An antibody Fv against the phosphatase-like domain of a beta-lactamase hydrolase-like protein

The binder covers a surface of helices, a short strand and connecting loops, rich in acidic and basic side chains, on a domain from Saccharospirillaceae.

Target sequence: MIQLIKTLLSGEKAMNWTQIAENYWVAPQLNADDIANAANQGIEVIMCNRPDGEEAGQPSAEEMKQLAGEAGLEFVFLPMQGPNFTEDYVATVKQLNADGRRVLAYCRSGNRSSILYNAATNA

Starting antibody: VH: QVHLVQSGSELKKPGASVKVSCKASGYPFTKLVLKWVRQAPGQGLEWMGWIDGGNGDTAYAQGFTGRFVFSLDTSVDTAFLEISSLKTEDTGIYYCATRLRKKGGGKKKGGEVKYVWGRGTLVTVSS VL: QSVLTQPPSASGTPGQSVNISCSGSSSDLRYSVMYWYQQLPGTAPKLLIYRNIQRPSGVPDRFSGSKSDTSASLAISGLRSEDEADYYCATWHYKDARMLFGGGTKLTVL

Predicted starting complex, target first:
């Protein structure tokens, strides 16, 4: 009770990131605060699996790429229409995973990002 | 302490084969990904690709998809690079390397990243 | 083809500072991170800088990195004779799925 109240009063942001592996998180659309939090949490790579223009007001991949770069994070853009991905996408995730990179991947809900990760680790 | 110990120099003729070894110690081999890097005489570093010590998955950079084969022997915690049909332009130093995190010692969340390199294996291909 | 360009050589005298540049296209560098390696004569490369500015444990703070959209720089202050080595910049090139290395800079300490 007291610990929960202190957390809420500290102004700490709730993060909707789901850890799906030791070094891999998936999330819905990220914003600037998410990028800053990712850097503080030791994330090394931001992966965007969301095509530009899916929703009005959606930050472009280029905008997110700039924010990631300013925070010292690598940015990888692998846009997916539905569950579809290519061998190149799988290869990229395999190499990130092989390097032990701490990755935060996002799309609209995180589901496409999960699909790609599962494809890379089950293949 | 993580160490990568590579096999000794090789002198070969064109058309022969060579197998370079990289033995790991001080870390669970199945958690390592072994990278291979070539350095031709007087030249820079050239990425060749990697092999996963845990499952044997490989990736080869463009230009290394033919005569170059990565393999493992997990019973002795060793990765191998085999080069077949040797050419004189294969002359160089071949390094293995790995990336890992040092547990509990770093200031950043997720530990400190460390790169470990073998000392390299000189392969000389000469007629 | 993606290329990281370094000057082939650099020099300095003990106690001075030297900068080693690494340049590339905006498409290769704007949003990437840079690594720097030192290779002493007859030895394997050693990581000096990762993620543009970070130093691994055991690397003295006289080594520092910086990065812009089209270049990176390794600065070495308080130059010492033991700094005589080859220095490589490197970045991960996701499109080609490989590490891109610069051509290397031979640093001579006079």
């Amino acid at each position: 009770m007291i610990q929960l109240i202190k957390t809420l009063l500290s102004g700490e942001k709730a993060m909707n990131w789901t850890q799906i592996a030791e070094n891999y998180w998936v999330a819905p659309q990220l914003n600037a605060d998410d990028i800053a939090n990712a850097a503080n949490q030791g994330i090394e790579v931001i992966m965007c699996n969301r095509p530009d223009g899916e929703e009005a007001g959606q930050p472009s991949a280029e905008e997110m790429k700039q924010l990631a770069g300013e925070a010292g994070l690598e940015f990888v853009f692998l846009p997916m229409q539905g569950p579809n991905f290519t061998e190149d996408y799988v290869a990229t995730v395999k190499q990130l995973n092989a390097d032990g990179r701490r990755v935060l991947a996002y799309c609209r809900s995180g589901n496409r990002s999960s699909i790609l990760y599962n494809a890379a680790t089950n293949a | 302490q993580v160490h990568l110990v590579q096999s000794g120099s090789e002198l070969k003729k064109p058309g022969a084969s060579v197998k370079v070894s990289c033995k790991a110690s001080g870390y669970p081999f199945t958690k390592l990904v072994l990278k291979w890097v070539r350095q031709a005489p007087g030249q820079g570093l050239e990425w060749m690709g990697w092999i996963d010590g845990g499952n044997g998955d490989t990736a080869y950079a463009q230009g290394f998809t033919g005569r170059f084969v990565f393999s493992l022997d997990t019973s002795v915690d060793t990765a191998f690079l085999e080069i077949s049909s040797l050419k004189t332009e294969d002359t160089g130093i071949y390094y293995c390397a790995t990336r890992l995190r040092k547990k509990g010692g770093g200031k950043k969340k997720g530990g400190e990243v460390k790169y470990v390199w073998g000392r390299g294996t000189l392969v000389t291909v000469s007629s | 083809q993606s290329v990281l360009t370094q000057p082939p050589s650099a020099s300095g005298t003990p106690g001075q500072s030297v900068n080693i540049s690494c340049s590339g296209s905006s498409s290769d560098l704007r949003y990437s991170v840079m690594y720097w390696y030192q290779q002493l004569p007859g030895t394997a490369p050693k990581l000096l800088i990762y993620r543009n500015i970070q130093r691994p444990s055991g690397v003295p703070d006289r080594f520092s990195g910086s990065k812009s959209d089209t270049s990176a720089s390794l600065a070495i202050s308080g130059l010492r004779s033991e700094d005589e080595a080859d220095y490589y910049c490197a970045t991960w090139h996701y499109k080609d799925a490989r590490m891109l290395f610069g051509g290397g800079t031979k640093l001579t300490v006079l």

Residues are numbered sequentially along each chain, not by an antibody convention. All structures and binding effects here come from computation rather than measurement.

At the start, the heavy chain meets the target helix bearing Q95, A98 and D99, and its third hypervariable loop reaches target Q41 and E44. The light chain covers the strand around target E74 and the helix bearing E62 and K65. Each variant is compared with the baseline, the best design up to that point.

Heavy-chain R99Y replaces an arginine in the third loop that forms a salt bridge with target E44 and a hydrogen bond to the backbone of target D99, despite lying near the like charge of target R101. The variant ranks far worse. No reliable pose emerges, so its contacts are unknown, but a neutral ring cannot supply the salt bridge and may fit poorly in this polar spot.

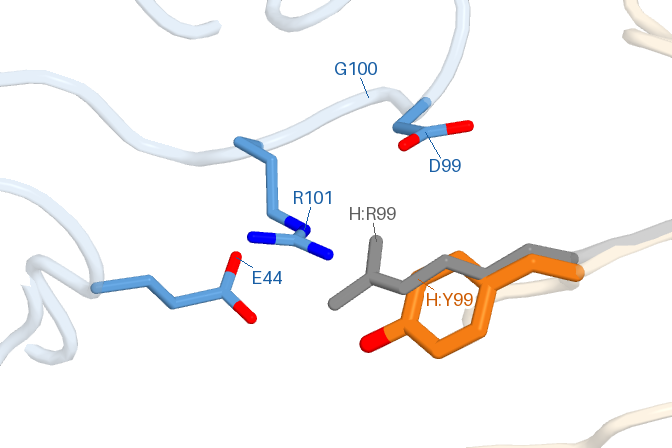
Heavy-chain R99Y, laid onto the earlier pose, near target E44, D99, G100 and R101, with the old side chain gray, the new one orange and target residues blue. Dashes in these pictures mark polar contacts in a single prediction; the discussion ignores those that don't recur across predictions.

Light-chain W92N changes a third-loop tryptophan that rests against target Q95. Predicted affinity rises, and the variant becomes the baseline. The asparagine lies against target E74 and hydrogen-bonds to target R101. The pose also shifts, bringing heavy-chain W50 against target K94 and adding hydrogen bonds from light-chain Y31 to target Q66 and from heavy-chain R99 to the target G100 backbone. A compact polar group probably suits these charged neighbors better than a bulky ring.

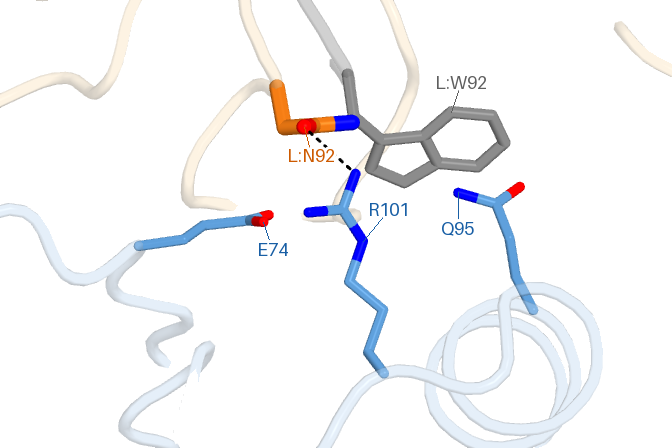
Light-chain W92N with target E74, Q95 and R101.

Heavy-chain K109R alters a third-loop lysine that leans on target Q41. The predicted affinity is essentially unchanged, and lysine stays. Arginine keeps that contact, touches target N40 and hydrogen-bonds to its backbone, while light-chain Y35 gains a hydrogen bond to target E74. The additions bring no clear benefit, and either long basic side chain appears to serve.

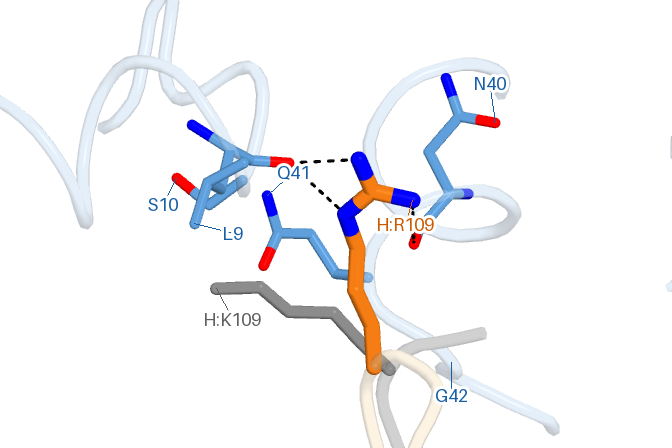
Heavy-chain K109R with target N40, Q41 and G42.

Heavy-chain R101K exchanges one positive residue for another in the same loop. The arginine pairs with target E44, hydrogen-bonds to the target G100 backbone and lies along target R102. This variant is predicted to bind more weakly. Lysine retains the salt bridge and the R102 contact but misses G100, and heavy-chain R99 and K109 lose their contacts with target G100 and Q41, respectively. Charge alone seems insufficient: arginine's broad guanidinium group can engage a carboxylate and a backbone carbonyl together.

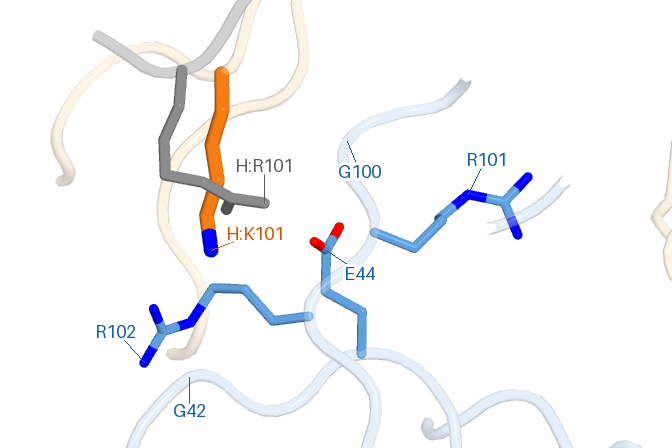
Heavy-chain R101K with target E44, G100, R101 and R102.

Heavy-chain V33A trims a first-loop valine that sits against target A98. The variant comes out far ahead in the prediction and is the new baseline. Alanine still touches A98, and the gains appear elsewhere: heavy-chain D57 forms a salt bridge with target K94, and the backbone of light-chain D28 hydrogen-bonds to target K65, although heavy-chain R99 gives up its bond to target G100. Removing the valine's branches plausibly lets the antibody settle more snugly against the helix.

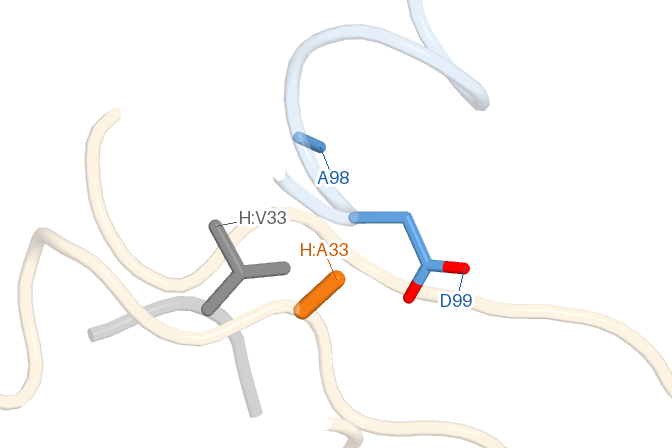
Heavy-chain V33A with target A98 and D99.

Light-chain K95R modifies a third-loop lysine that only grazes target F77, L78 and T92. It ranks level with the baseline and is not adopted. Arginine brushes the same residues, along with target P79. With the charge preserved and contact so light, there seems little to distinguish the two.

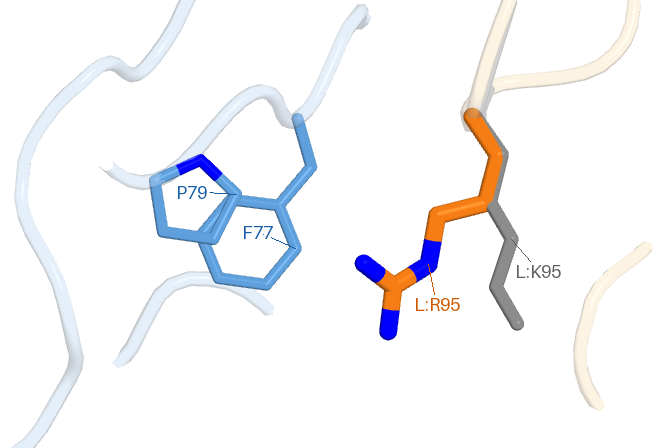
Light-chain K95R with target F77 and P79.

Light-chain Y31R replaces a first-loop tyrosine that lies across target K65 and Q66 and hydrogen-bonds to the latter. Predicted affinity falls. Arginine still touches Q66 and makes a salt bridge with target E70, but the K65 contact and the hydrogen bond are gone. The new ion pair apparently does not make up for a flat ring covering this stretch of helix.

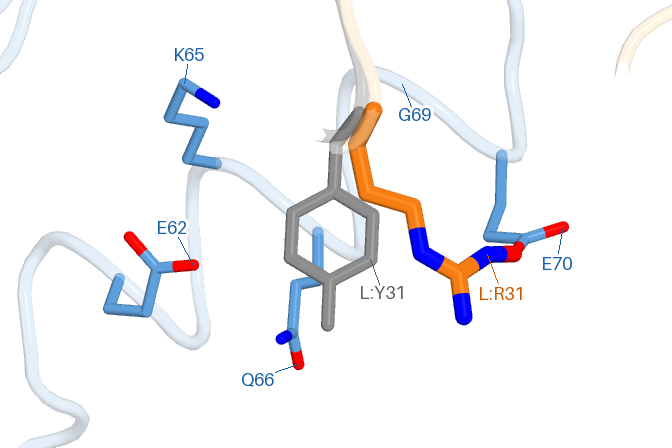
Light-chain Y31R with target K65, Q66 and E70.

Light-chain Y94W enlarges a third-loop aromatic residue that, in the baseline, contacts target K65 and F77 and shares a backbone-to-backbone hydrogen bond with F77. The result is far inferior by the score. Tryptophan preserves these interactions, so the local contacts do not explain the drop. Elsewhere, light-chain D28 loses its bond to target K65 and light-chain V33 leaves target G72, suggesting that the larger ring displaces the neighboring first loop.

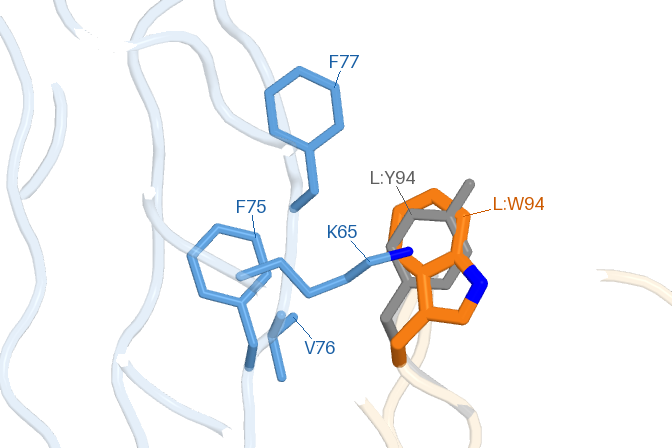
Light-chain Y94W with target K65, F75, V76 and F77.

Heavy-chain R101H returns to the arginine that engages target E44, the G100 backbone and R102. The variant is predicted to bind much more weakly. Histidine touches E44 and R102 without the salt bridge or the hydrogen bond. Light-chain R51 pairs with E44 instead but releases the target G72 backbone, and light-chain D28 and R30 lose their bonds to target K65. Shorter and mostly neutral, histidine probably lacks even the charge that lets lysine partly stand in.

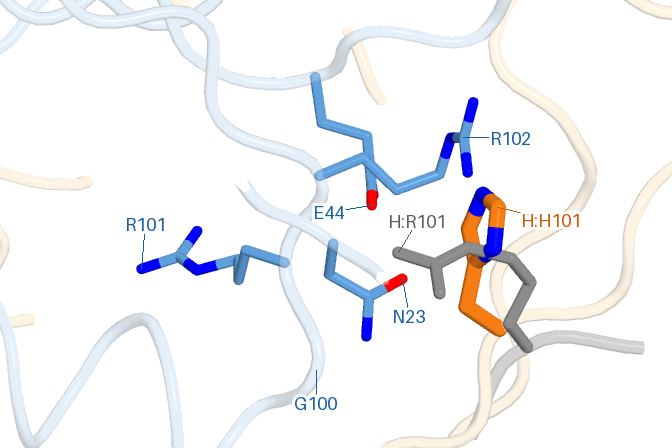
Heavy-chain R101H with target E44, G100, R101 and R102.

Light-chain V33M lengthens a first-loop residue nestled against target G72 and L73. It comes out behind in the prediction. Methionine spreads over target G69, G72 and E74, and the light chain gains hydrogen bonds to target K65 and E74. Across the interface, however, heavy-chain R101 loses its bond to target G100, and heavy-chain R99 and K109 make less contact. The longer side chain may tilt the antibody at the heavy chain's expense.

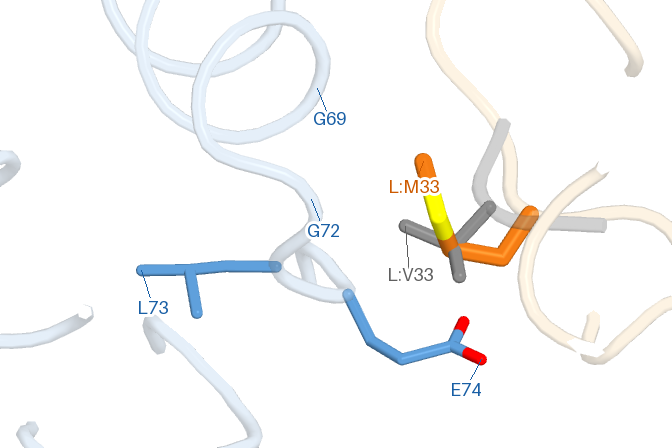
Light-chain V33M with target G69, G72, L73 and E74.

Light-chain N92R replaces the asparagine that touches target E74 and hydrogen-bonds to target R101. Predicted affinity falls sharply. Arginine forms salt bridges with target E74 and D99 and reaches L96, but it puts a positive charge beside target R101, where the hydrogen bond used to be. Light-chain D28 also loses its bond to target K65. Repulsion and added bulk probably outweigh the ion pairs.

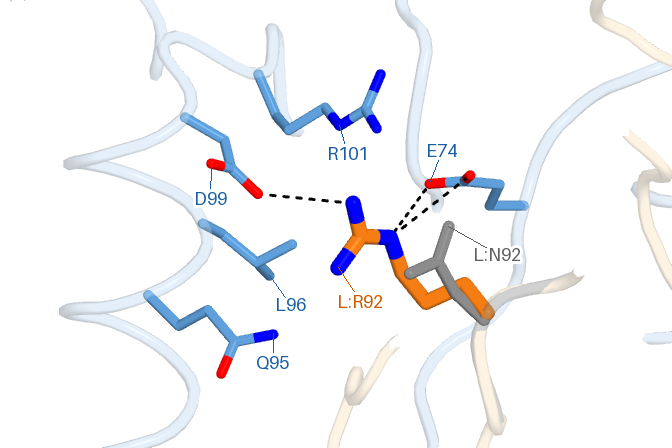
Light-chain N92R with target E74, L96, D99 and R101.

Light-chain K95E reverses the charge of the lysine that skims target F77, L78 and T92. This variant ranks far worse. Glutamate makes the same faint contacts, which leave the result unexplained, although light-chain Y94 loses its packing against target F77 and light-chain R30 its bond to target K65. Since arginine is tolerated, positive charge may matter here, through longer-range attraction to the target's acidic residues or through the shape of the loop.

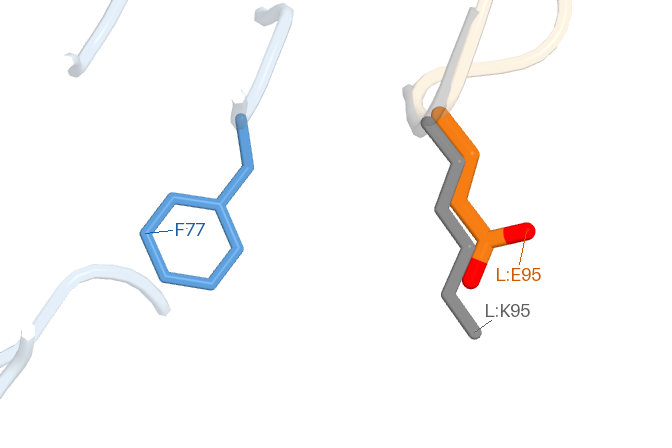
Light-chain K95E with target F77.

Light-chain N92L puts a nonpolar side chain of similar size in place of the asparagine that meets target E74 and R101. The variant is inferior by the score. Leucine keeps the E74 contact but cannot hydrogen-bond to R101, and a new bond between light-chain Y35 and target E74 does not compensate. Taken with tryptophan and arginine, this suggests that the site favors a small, neutral, polar residue.

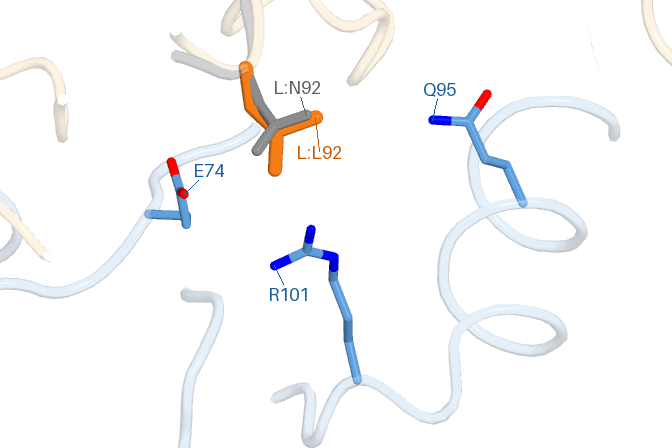
Light-chain N92L with target E74, Q95 and R101.

Light-chain Y31F removes the hydroxyl from the tyrosine that covers target K65 and Q66 and hydrogen-bonds to Q66. The prediction shows no real difference, and tyrosine is retained. Phenylalanine covers the same residues without the hydrogen bond, while light-chain R30 gains a salt bridge with target E62. The ring seems to matter more than the hydroxyl, though that salt bridge could mask a small loss.

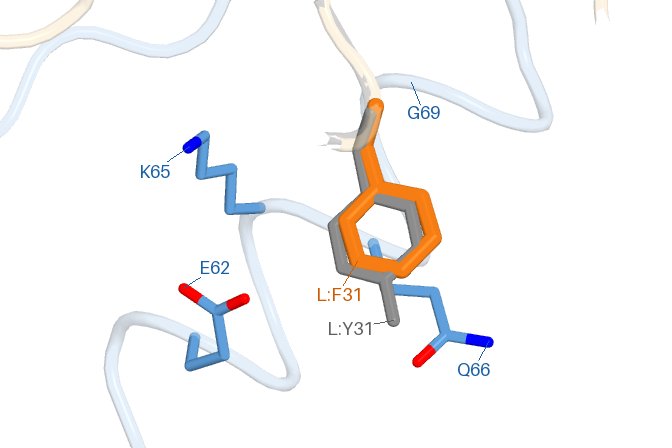
Light-chain Y31F with target E62, K65 and Q66.

Heavy-chain A33P changes the alanine facing target A98. The variant comes out far behind in the prediction. Proline touches both A98 and D99, and heavy-chain W47 reaches target Q95, but light-chain D28 and Y94 lose their respective bond to target K65 and packing against F77. Like valine, proline is bulkier than alanine, and it also constrains the backbone, so it probably disturbs the close fit.

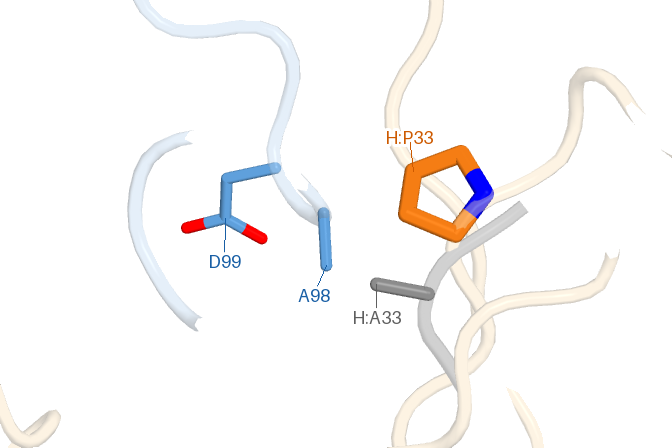
Heavy-chain A33P with target A98 and D99.

Heavy-chain D57Y replaces the second-loop aspartate that lies against target K94 and forms a salt bridge with it. Predicted affinity drops steeply. The antibody adopts a different pose, with the tyrosine against target Q19. Losing the ion pair, adding a large ring, or both may destabilize the earlier arrangement.

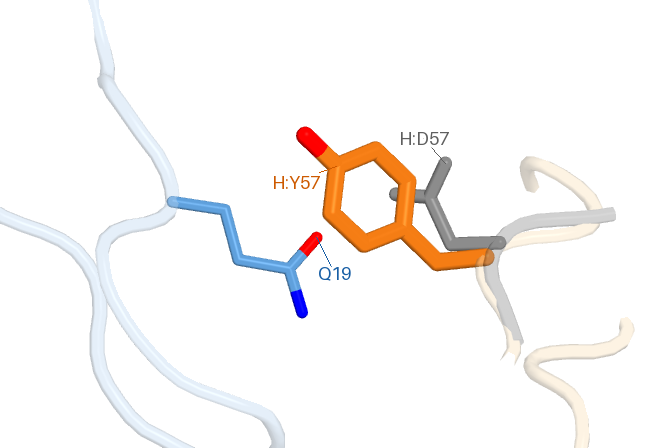
Heavy-chain D57Y with target Q19, the old binder laid onto the new pose.

Heavy-chain R99T shortens the arginine that pairs with target E44, rests against target D99 and hydrogen-bonds to its backbone. The variant is predicted to bind far more weakly. Threonine keeps the backbone bond but loses the salt bridge and the packing, and light-chain contacts with target K65 and F77 diminish despite small gains at target Q95 and R101. As with tyrosine, the likely deficit is a positive charge that can reach E44.

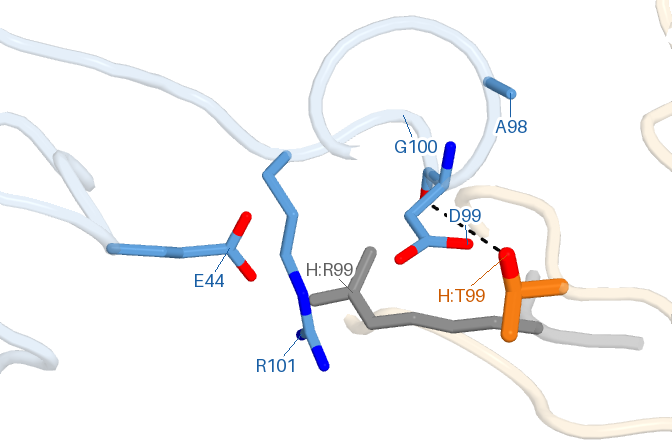
Heavy-chain R99T with target E44, D99, G100 and R101.

The best design overall combines light-chain W92N + heavy-chain V33A. It ranks far better than the starting antibody, and its interface is predicted with confidence.

Final antibody: VH: QVHLVQSGSELKKPGASVKVSCKASGYPFTKLALKWVRQAPGQGLEWMGWIDGGNGDTAYAQGFTGRFVFSLDTSVDTAFLEISSLKTEDTGIYYCATRLRKKGGGKKKGGEVKYVWGRGTLVTVSS VL: QSVLTQPPSASGTPGQSVNISCSGSSSDLRYSVMYWYQQLPGTAPKLLIYRNIQRPSGVPDRFSGSKSDTSASLAISGLRSEDEADYYCATNHYKDARMLFGGGTKLTVL

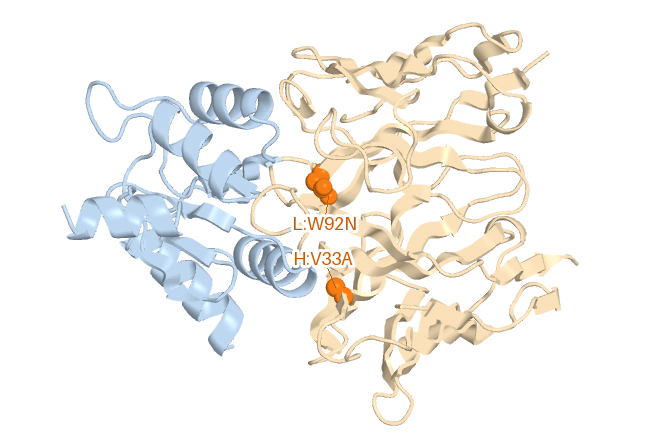
The final complex, with the target pale blue, the binder pale orange and side chains that differ from the start as orange spheres.

Against this target, the predictions favor arginines at heavy-chain 99 and 101, which pair with target E44 and bond to the backbone at target D99 and G100. They favor an aspartate at heavy-chain 57 opposite target K94, a small alanine at heavy-chain 33 against target A98, and a compact polar asparagine at light-chain 92 beside target E74 and R101. Heavy-chain K35 and W50 also engage the target's K94 to D99 stretch, but no variant tests them.

Around target K65, G72 and F77, the preferred light chain has an aromatic ring at 31, valine rather than methionine at 33, and tyrosine rather than tryptophan at 94. Lysine and arginine do equally well at light-chain 95 and heavy-chain 109. The predictions argue against extra bulk at close contacts, proline at heavy-chain 33, an acid at light-chain 95, and new salt bridges obtained at the cost of an existing fit.